The target was a lipoprotein with this sequence: MKKISYFALVFCTLFLSCNSNEDCCLPNPSEANLIIKFKFDATQERLNNVGESAVIPAGNAAQSPNFARMSANYIEFASSANTLLGNGEIVYNGAETTQGGETAIDFQSAQFAGNDEVFLTIPISEVASGTYNWVRVSLAYQEGSINILQNGNDITGTLASFVGYNNYITNFDINGSTFNINENKLQGFWAFEALGFTTQGQAPAGATTVPNPLFDSSPVPQGSCVVTGQFANAFTITGEELQDVEVTLSFSVNNSFEWTEINADGKYEPAIGEQPVDMGLRGLIPLVSN

The starting minibinder had this sequence: QELSQQEAFEALQKKIKKMSEEEFEDFMKKLMEKYGVEELDNGSYFIDGSYDGDGDDFAYYFSIVIFFAGLLLLYEQYKKKQ

In silico complex, binder last:
């Protein structure tokens, strides 16, 4: 190669490197984020565990608890209701550990959000382009408070519920008190606190949740509490978004704490034998904002 | 003849309202020992609801926690009115 031809070739090579923007006609990857928030809404439709509208049964009363925070272990977007769990666009997997002897959600590394708080922020470039109509969430932990009428006085009780399939817990807090566990707790471990008095226990397997029936074919473990919601309008990721995309997972807490009523005053009165029958979420509506 | 649940509770209230702070603390300590409520290092009071039975006793342990919380609240409201 002659000196002039070599310099011309080198210059063209350098010019081609400076023209790396020759792909300017191709879509640029978005620099925006997907932001997932939680919301706990006492006015949202009250659903049963199969997603149908549900009234409070005759002879029962209910109240809307004040949810303090929640953790999810898994979040997936799906194009159809028939997409197998695990075959959608997985946007979140929580940390897991074997420190307790078996695979479990690592509670100490878990992600939490309260009402109107951000749970997750990820680059939109990490989310596959597509149109999504559904969200599936594997729940891990929920914490909320209820009002209790005891001897004519209002008392606030706080319930912590570990709804994940299996939970390794070094410790947890409830209303300012720390409890050391240092072992695995299966789905349905709970703690309850009022005015510095606490108790904890274990609900029977499957008592409050819909287990994941597709565990053999999905990354979501057997016994997971999976809540599904449908977007009112199709949610689209193009990969070219100019601003952040915000998805609010709006969970219904509408009359989600329910008990058998003895005094017909709509107040939870355990001293006269009113028994709790349910405390959970009453549905999920995913909401999109740009 | 059996007292109504409300009448039995009113009798308990009357006793507690007459107690000095030392008498109330002793009463609560003895009652907590009877029900298996222990004081933890974190300053809270605890009863283990992990009963080895059929697992349907959570309502019972809720009621115990609320019963003790209710007694404490009642006594403190009485002391604040002094």

All structures and binding outcomes described here were predicted by computation, and none was measured in an experiment.

The first round made the changes Ile47Ser/Asp48Ser/Gln77His in the binder, which were predicted to weaken binding greatly. Ile47, on the binder's second strand, had formed backbone hydrogen bonds with target Thr198 and Thr199 while resting against Thr199. Serine kept the bonds but lost the packing, and binder Gly49 lost its backbone pairing with target Gln200. Positions 48 and 77 gave up only faint contacts. A less well supported strand was a plausible cause, though no single change could be blamed. The starting design remained the running best.

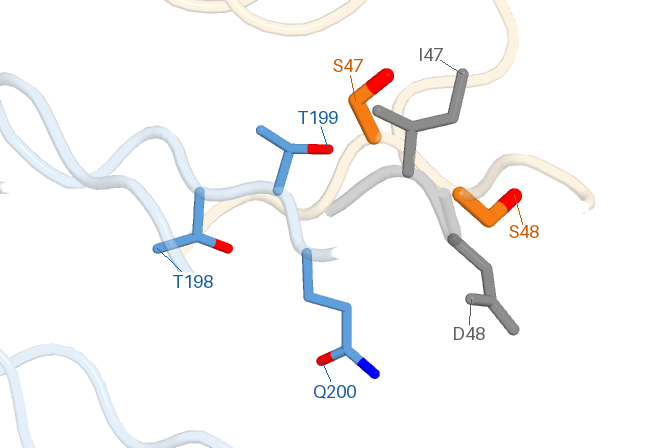
Ile47Ser and Asp48Ser are shown beside target Thr198, Thr199 and Gln200, with old side chains in gray, new ones in orange and target residues in blue. Each close-up shows one of several predicted models, with close polar atoms joined by dashes; the text follows the consensus of the predictions, so the two can differ.

The second round tried Leu72Lys, and the modelled interface improved. Leu72, on the binder's third helix, had lain against target Phe197. Lysine preserved that contact and added a hydrogen bond to the backbone of target Leu195. Its long hydrocarbon stem probably stood in for leucine against the ring while its amino group reached a backbone carbonyl. This design became the running best.

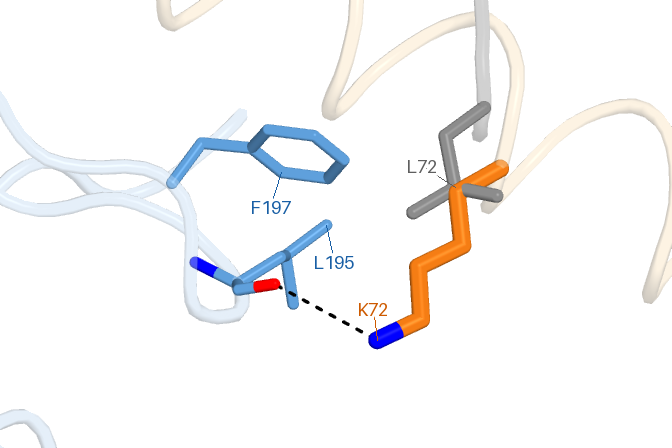
Leu72Lys is shown with target Leu195 and Phe197.

In the third round, Phe9Tyr/Ser44His/Ile66His was predicted to impair binding severely. Binder Tyr9 and His44 gained hydrogen bonds to target Asn153 and Ser177, respectively. On the third helix, however, Ile66 had nestled among target Ile148, Gln150, Ile155 and Phe192, and histidine left Ile155 and Phe192 while picking up Pro270. A polar ring in this largely hydrophobic patch may have cost more than the new bonds repaid, but its effect was not isolated. The changes were discarded.

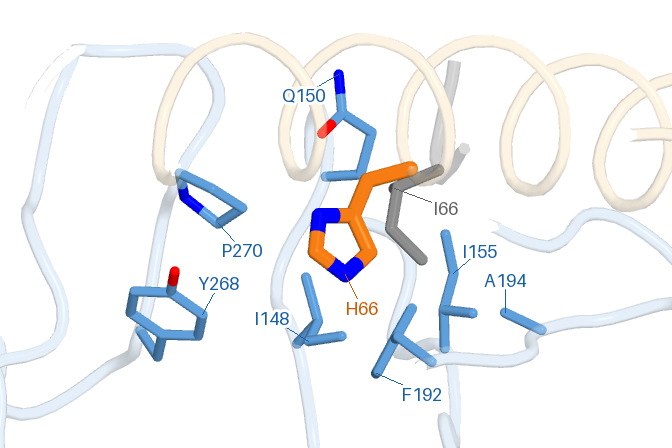
Ile66His is shown among target Ile148, Gln150, Ile155, Phe192, Ala194, Tyr268 and Pro270.

The fourth round introduced Phe9Lys/Phe46Thr/Ser63Tyr, and the variant was predicted to bind more weakly. Binder positions 9 and 63 kept their partners. On the second strand, Phe46 had spread across target Thr198, Thr199 and Gln200, whereas threonine offered only hydrogen bonding to Thr198. Neighbouring binder Ser44 also lost touch with target Ser177. Giving up the broad aromatic surface was one possible explanation, though the other changes could have contributed. The running best stayed as it was.

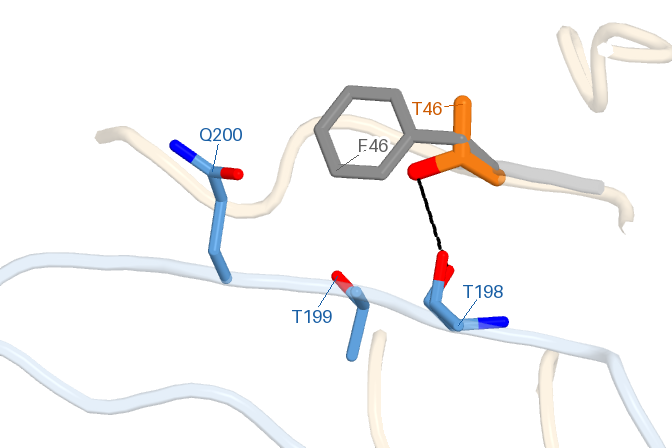
Phe46Thr is shown against target Thr198, Thr199 and Gln200.

Phe67Met, in the fifth round, was predicted to be neutral. At this position on the third helix, phenylalanine and methionine alike only grazed target Gln150. With so little contact, the choice between a ring and a flexible chain apparently mattered little, and Phe67 was retained.

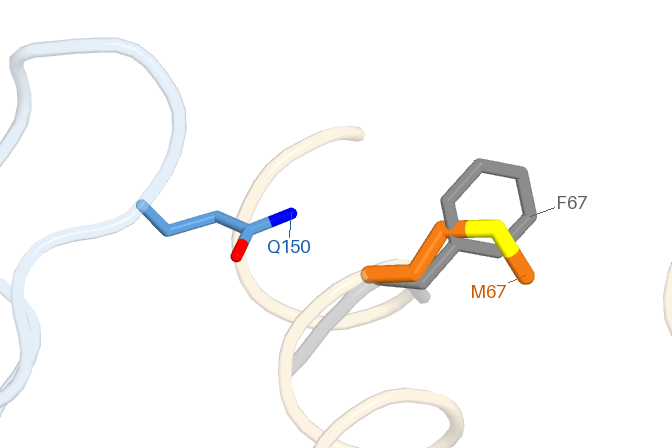
Phe67Met is shown near target Gln150.

The sixth round made Val65Trp, which was predicted to be strongly deleterious. Val65 had sat on the third helix in the middle of the interface, surrounded by target Phe192, Ala194, Phe197, Thr198 and Thr199. The tryptophan variant could not be placed reliably on the target, so its contacts were unknown. Most likely the bulky indole did not fit a space that suited valine. Val65 stayed.

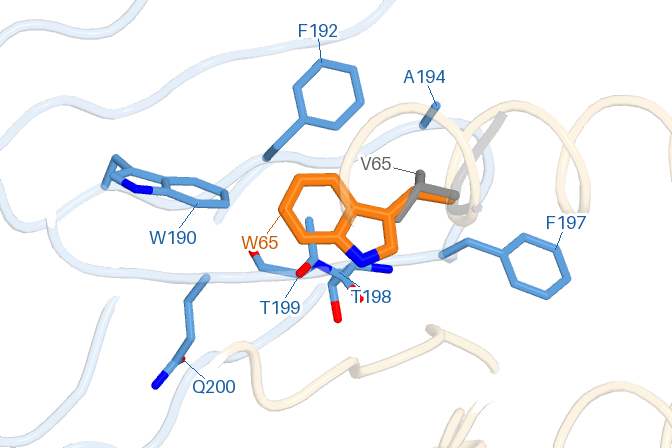
Val65Trp is shown with the variant overlaid on the earlier design's pose, among target Trp190, Phe192, Ala194, Phe197, Thr198, Thr199 and Gln200.

The seventh round combined Gln5Leu/Phe58Pro/Leu74Lys, which was predicted to strengthen binding. At the start of the third helix, Pro58 kept phenylalanine's contacts with target Trp190 and Pro276, but lost the one with Met279 and a backbone hydrogen bond to Gln275. Binder Leu5 and Lys74 brushed target Asn151 and Asn153, respectively, where their predecessors had made no lasting contact, and the backbone of binder Ser63 gained a hydrogen bond to target Gln150. Proline often suits the first turn of a helix and may have steadied this one, but the credit could not be divided. All three changes joined Lys72 in the running best.

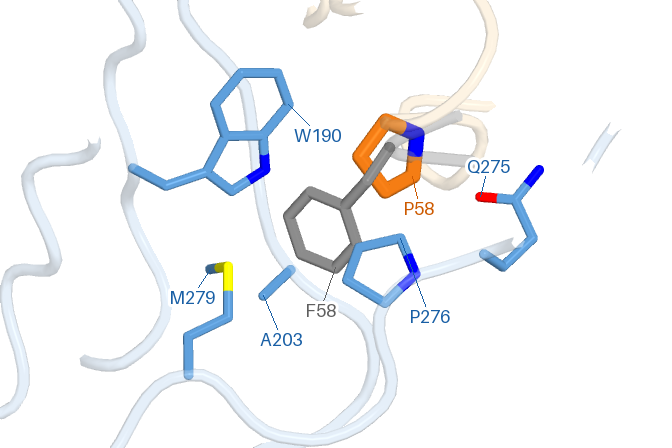
Phe58Pro is shown with target Trp190, Ala203, Gln275, Pro276 and Met279.

With Ile66Met/Phe68Ile/Ala69Asn in the eighth round, the modelled interface deteriorated sharply. All three changes lay on the third helix, and the binder settled into a different position. Met66 lost isoleucine's contacts with target Ile148 and Ile155 and reached Pro270 and Ala271 instead. Ile68 no longer met target Phe197 as phenylalanine had, and Asn69 touched Phe197 in place of alanine's partners, target Ala194 and Leu195. Crowding at position 69 or loss of the ring at 68 might have displaced the helix, but the causes were entangled. None of the changes was kept.

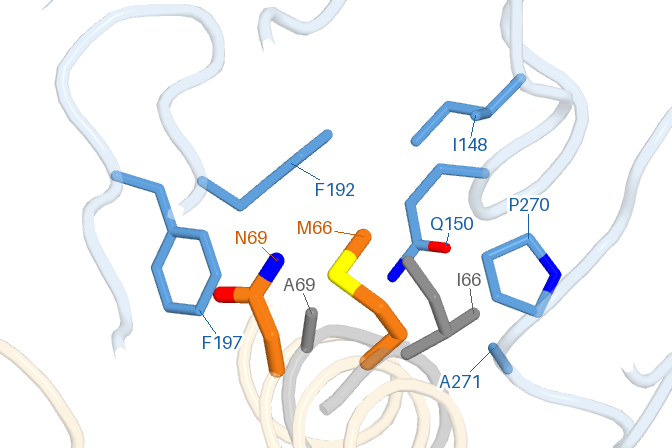
Ile66Met and Ala69Asn are shown with the old binder overlaid on the new pose, beside target Ile148, Gln150, Phe192, Phe197, Pro270 and Ala271.

The ninth round tested Asp56Phe, which left predicted binding about the same. In the loop before the third helix, Asp56 had only skimmed target Gln202, while phenylalanine lay against target Trp190, Gln202, Ala203 and Pro204. The contacts did not explain why this extra packing brought no gain. The change was not carried forward.

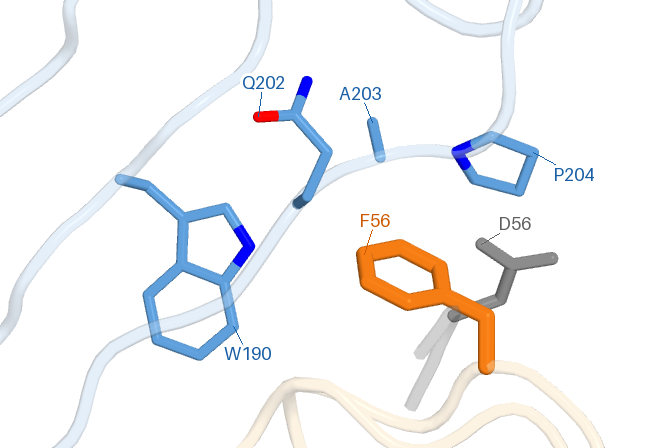
Asp56Phe is shown beside target Trp190, Gln202, Ala203 and Pro204.

In the tenth round, Tyr45His was predicted to make little difference to binding. Both residues, on the second strand, paired through their backbone with target Gly196 and Thr198 and leaned on target Phe197. Histidine presumably sufficed because the hydrogen bonds came from the main chain and it still supplied a flat ring. The running best kept Tyr45.

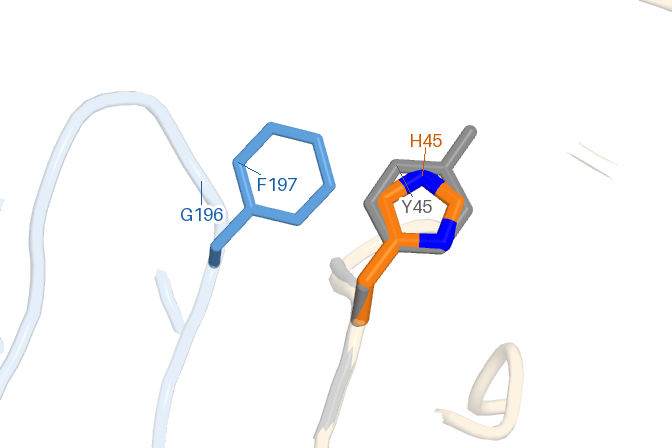
Tyr45His is shown with target Gly196 and Phe197.

The eleventh round brought Asn42Asp/Phe62Ile/Gly70Ala, together predicted to be neutral. On the third helix, Ile62 retained phenylalanine's contacts with target Trp190, Phe192 and Pro270 but fell short of Leu159 and Tyr268. Binder Asp42 formed a hydrogen bond to the backbone of target Thr178, and Ala70 met target Asn153 and Ile155, both from positions that had scarcely touched the target. Small gains may have offset a small loss, or each change may have mattered little. The set was left behind.

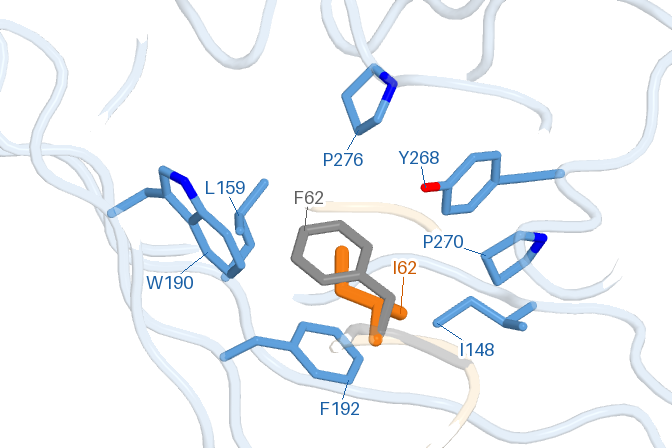
Phe62Ile is shown among target Ile148, Leu159, Trp190, Phe192, Tyr268, Pro270 and Pro276.

Asn42Phe, in the twelfth round, was predicted to impair binding. The loop residue Asn42 had lightly touched target Ser177 and Thr178, and phenylalanine found no stable partner. Nearby, binder Ser44 lost its contact with target Ser177, and binder Tyr45 lost both its backbone pairing with target Gly196 and its packing against Phe197. The large hydrophobic ring seemed to disturb the entry to the second strand, and new contacts elsewhere did not compensate. Asn42 was retained.

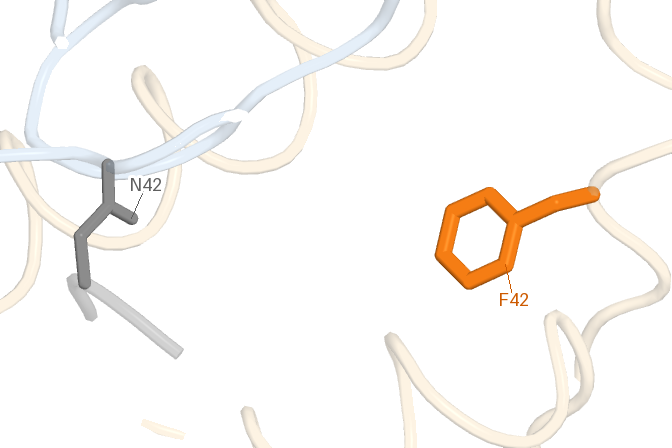
Asn42Phe is shown with the old binder overlaid on the new pose and no target residue near enough to draw.

The thirteenth round made Ile66Thr, and the variant was predicted to bind about as tightly as the running best. Threonine stayed against target Ile148, Gln150 and Ile155 and lost only Phe192. Like isoleucine, it branches at the beta carbon, and it kept the Ile155 contact that histidine and methionine had both lost. This suggested that compact shape mattered more here than strict hydrophobicity, although those earlier variants had carried other changes. Ile66 remained in place.

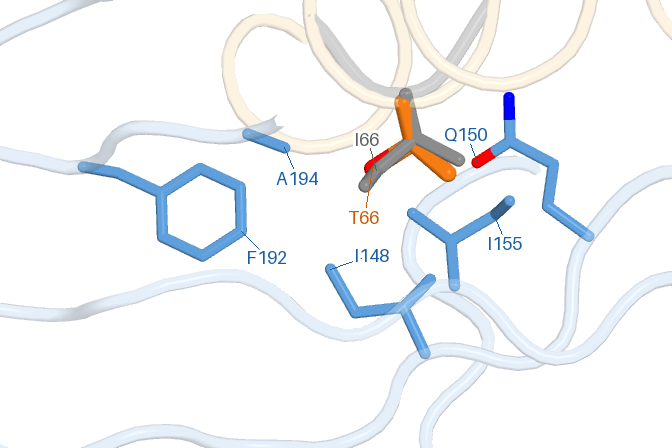
Ile66Thr is shown with target Ile148, Gln150, Ile155, Phe192 and Ala194.

In the fourteenth round, Ser50Gln/Asp57Gly/Phe68Glu was predicted to weaken binding drastically. In the binder's loop, Ser50 had paired through its backbone with target Gln200 and Asp57 had hydrogen-bonded to target Gln275, while on the helix Phe68 had rested against target Phe197. No dependable bound arrangement emerged for the variant. A carboxylate beside that aromatic ring could have been costly, as could a more flexible loop, but the round did not distinguish these possibilities. The changes were dropped.

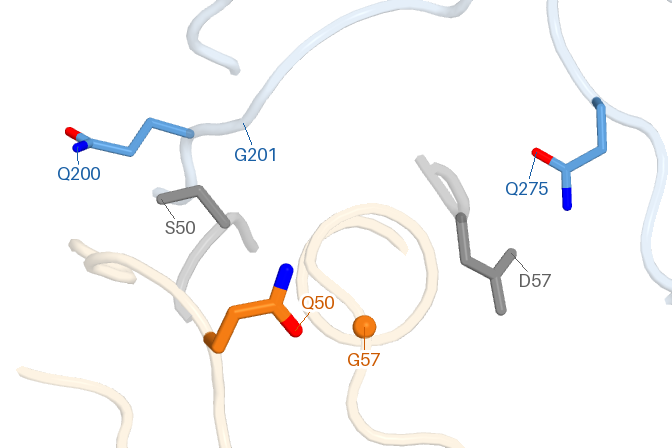
Ser50Gln and Asp57Gly are shown with the variant overlaid on the earlier design's pose, near target Gln200, Gly201 and Gln275.

The fifteenth round tried Phe62Trp, and the modelled interface fared about the same. Tryptophan kept the contacts with target Leu159, Trp190, Phe192 and Tyr268, and exchanged Pro270 for Phe257 and Pro276. Binder Asp56 also gained hydrogen bonds to target Trp190 and the backbone of Ala203. Unlike the space around binder Val65, this aromatic pocket appeared to have room for an indole, though filling it further earned nothing. Phe62 stayed.

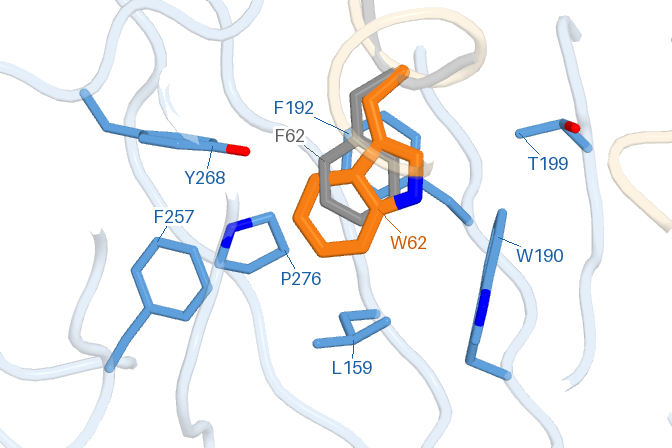
Phe62Trp is shown among target Leu159, Trp190, Phe192, Thr199, Phe257, Tyr268 and Pro276.

Pro58Gly, in the sixteenth round, was predicted to be neutral. Proline had sat against target Trp190 and Pro276, whereas glycine only brushed Trp190. Hydrogen bonds from binder Asp57 to target Gln275 and from binder Ser63 to target Gln150 disappeared, and one from binder Glu10 to target Asn151 appeared. The contacts did not readily explain this tolerance, which cautioned against attributing the seventh round's gain to proline's rigidity. The running best was unchanged.

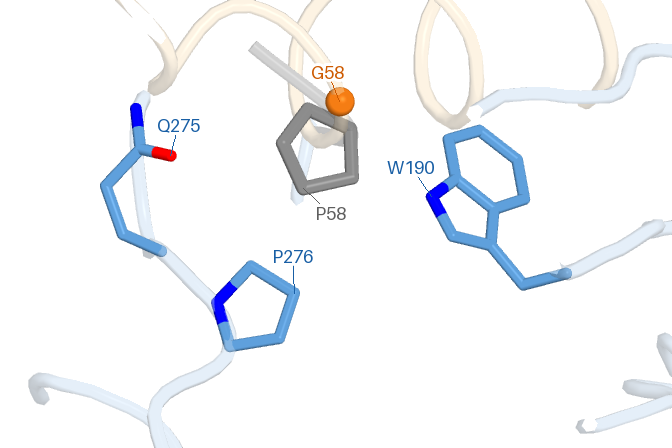
Pro58Gly is shown beside target Trp190, Gln275 and Pro276.

The best design overall came from the seventh round, carried Gln5Leu/Phe58Pro/Leu72Lys/Leu74Lys, and was predicted to bind more tightly than the start, with a confidently modelled interface. Its sequence was: QELSLQEAFEALQKKIKKMSEEEFEDFMKKLMEKYGVEELDNGSYFIDGSYDGDGDDPAYYFSIVIFFAGLKLKYEQYKKKQ

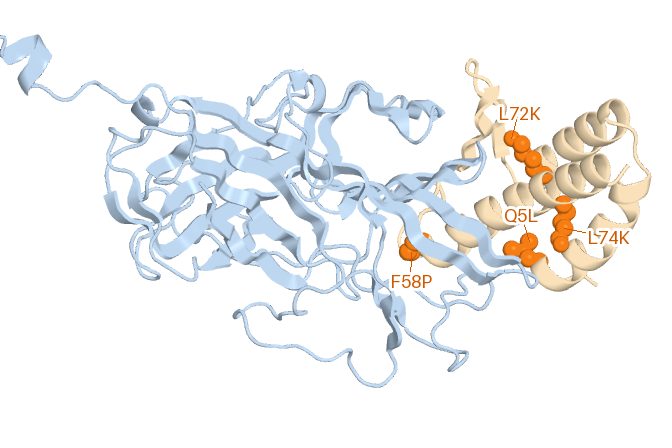
The whole final complex is shown with the target in pale blue, the binder in pale orange and the side chains that differ from the start as orange spheres.

Taken together, the predictions favored a binder that met this target with both a strand and a helix. Binder Tyr45, Ile47, Gly49 and Ser50 paired through their backbones with target Gly196, Thr198 and Gln200. Position 45 accepted either ring tried, while large hydrophobic side chains at 46 and 47 seemed preferable to small polar ones, on evidence from combined changes only.

On the binder's helix, the predictions favored a small hydrophobic residue at 65, a compact beta-branched one at 66, and a hydrophobic one at 62, where size could vary against target Trp190 and Phe192. Phe68 and Ala69, facing target Phe197, Ala194 and Leu195, appeared worth keeping, though neither was changed alone. Lysine at 72, combining packing against target Phe197 with a hydrogen bond to the Leu195 backbone, gave the only predicted gain traceable to a single change. Binder positions 56, 58 and 67 tolerated the replacements tried. The predictions argued against a bulky ring at 65 or 42 and, more tentatively, against trading hydrophobic packing in the heart of the interface for polar or charged groups.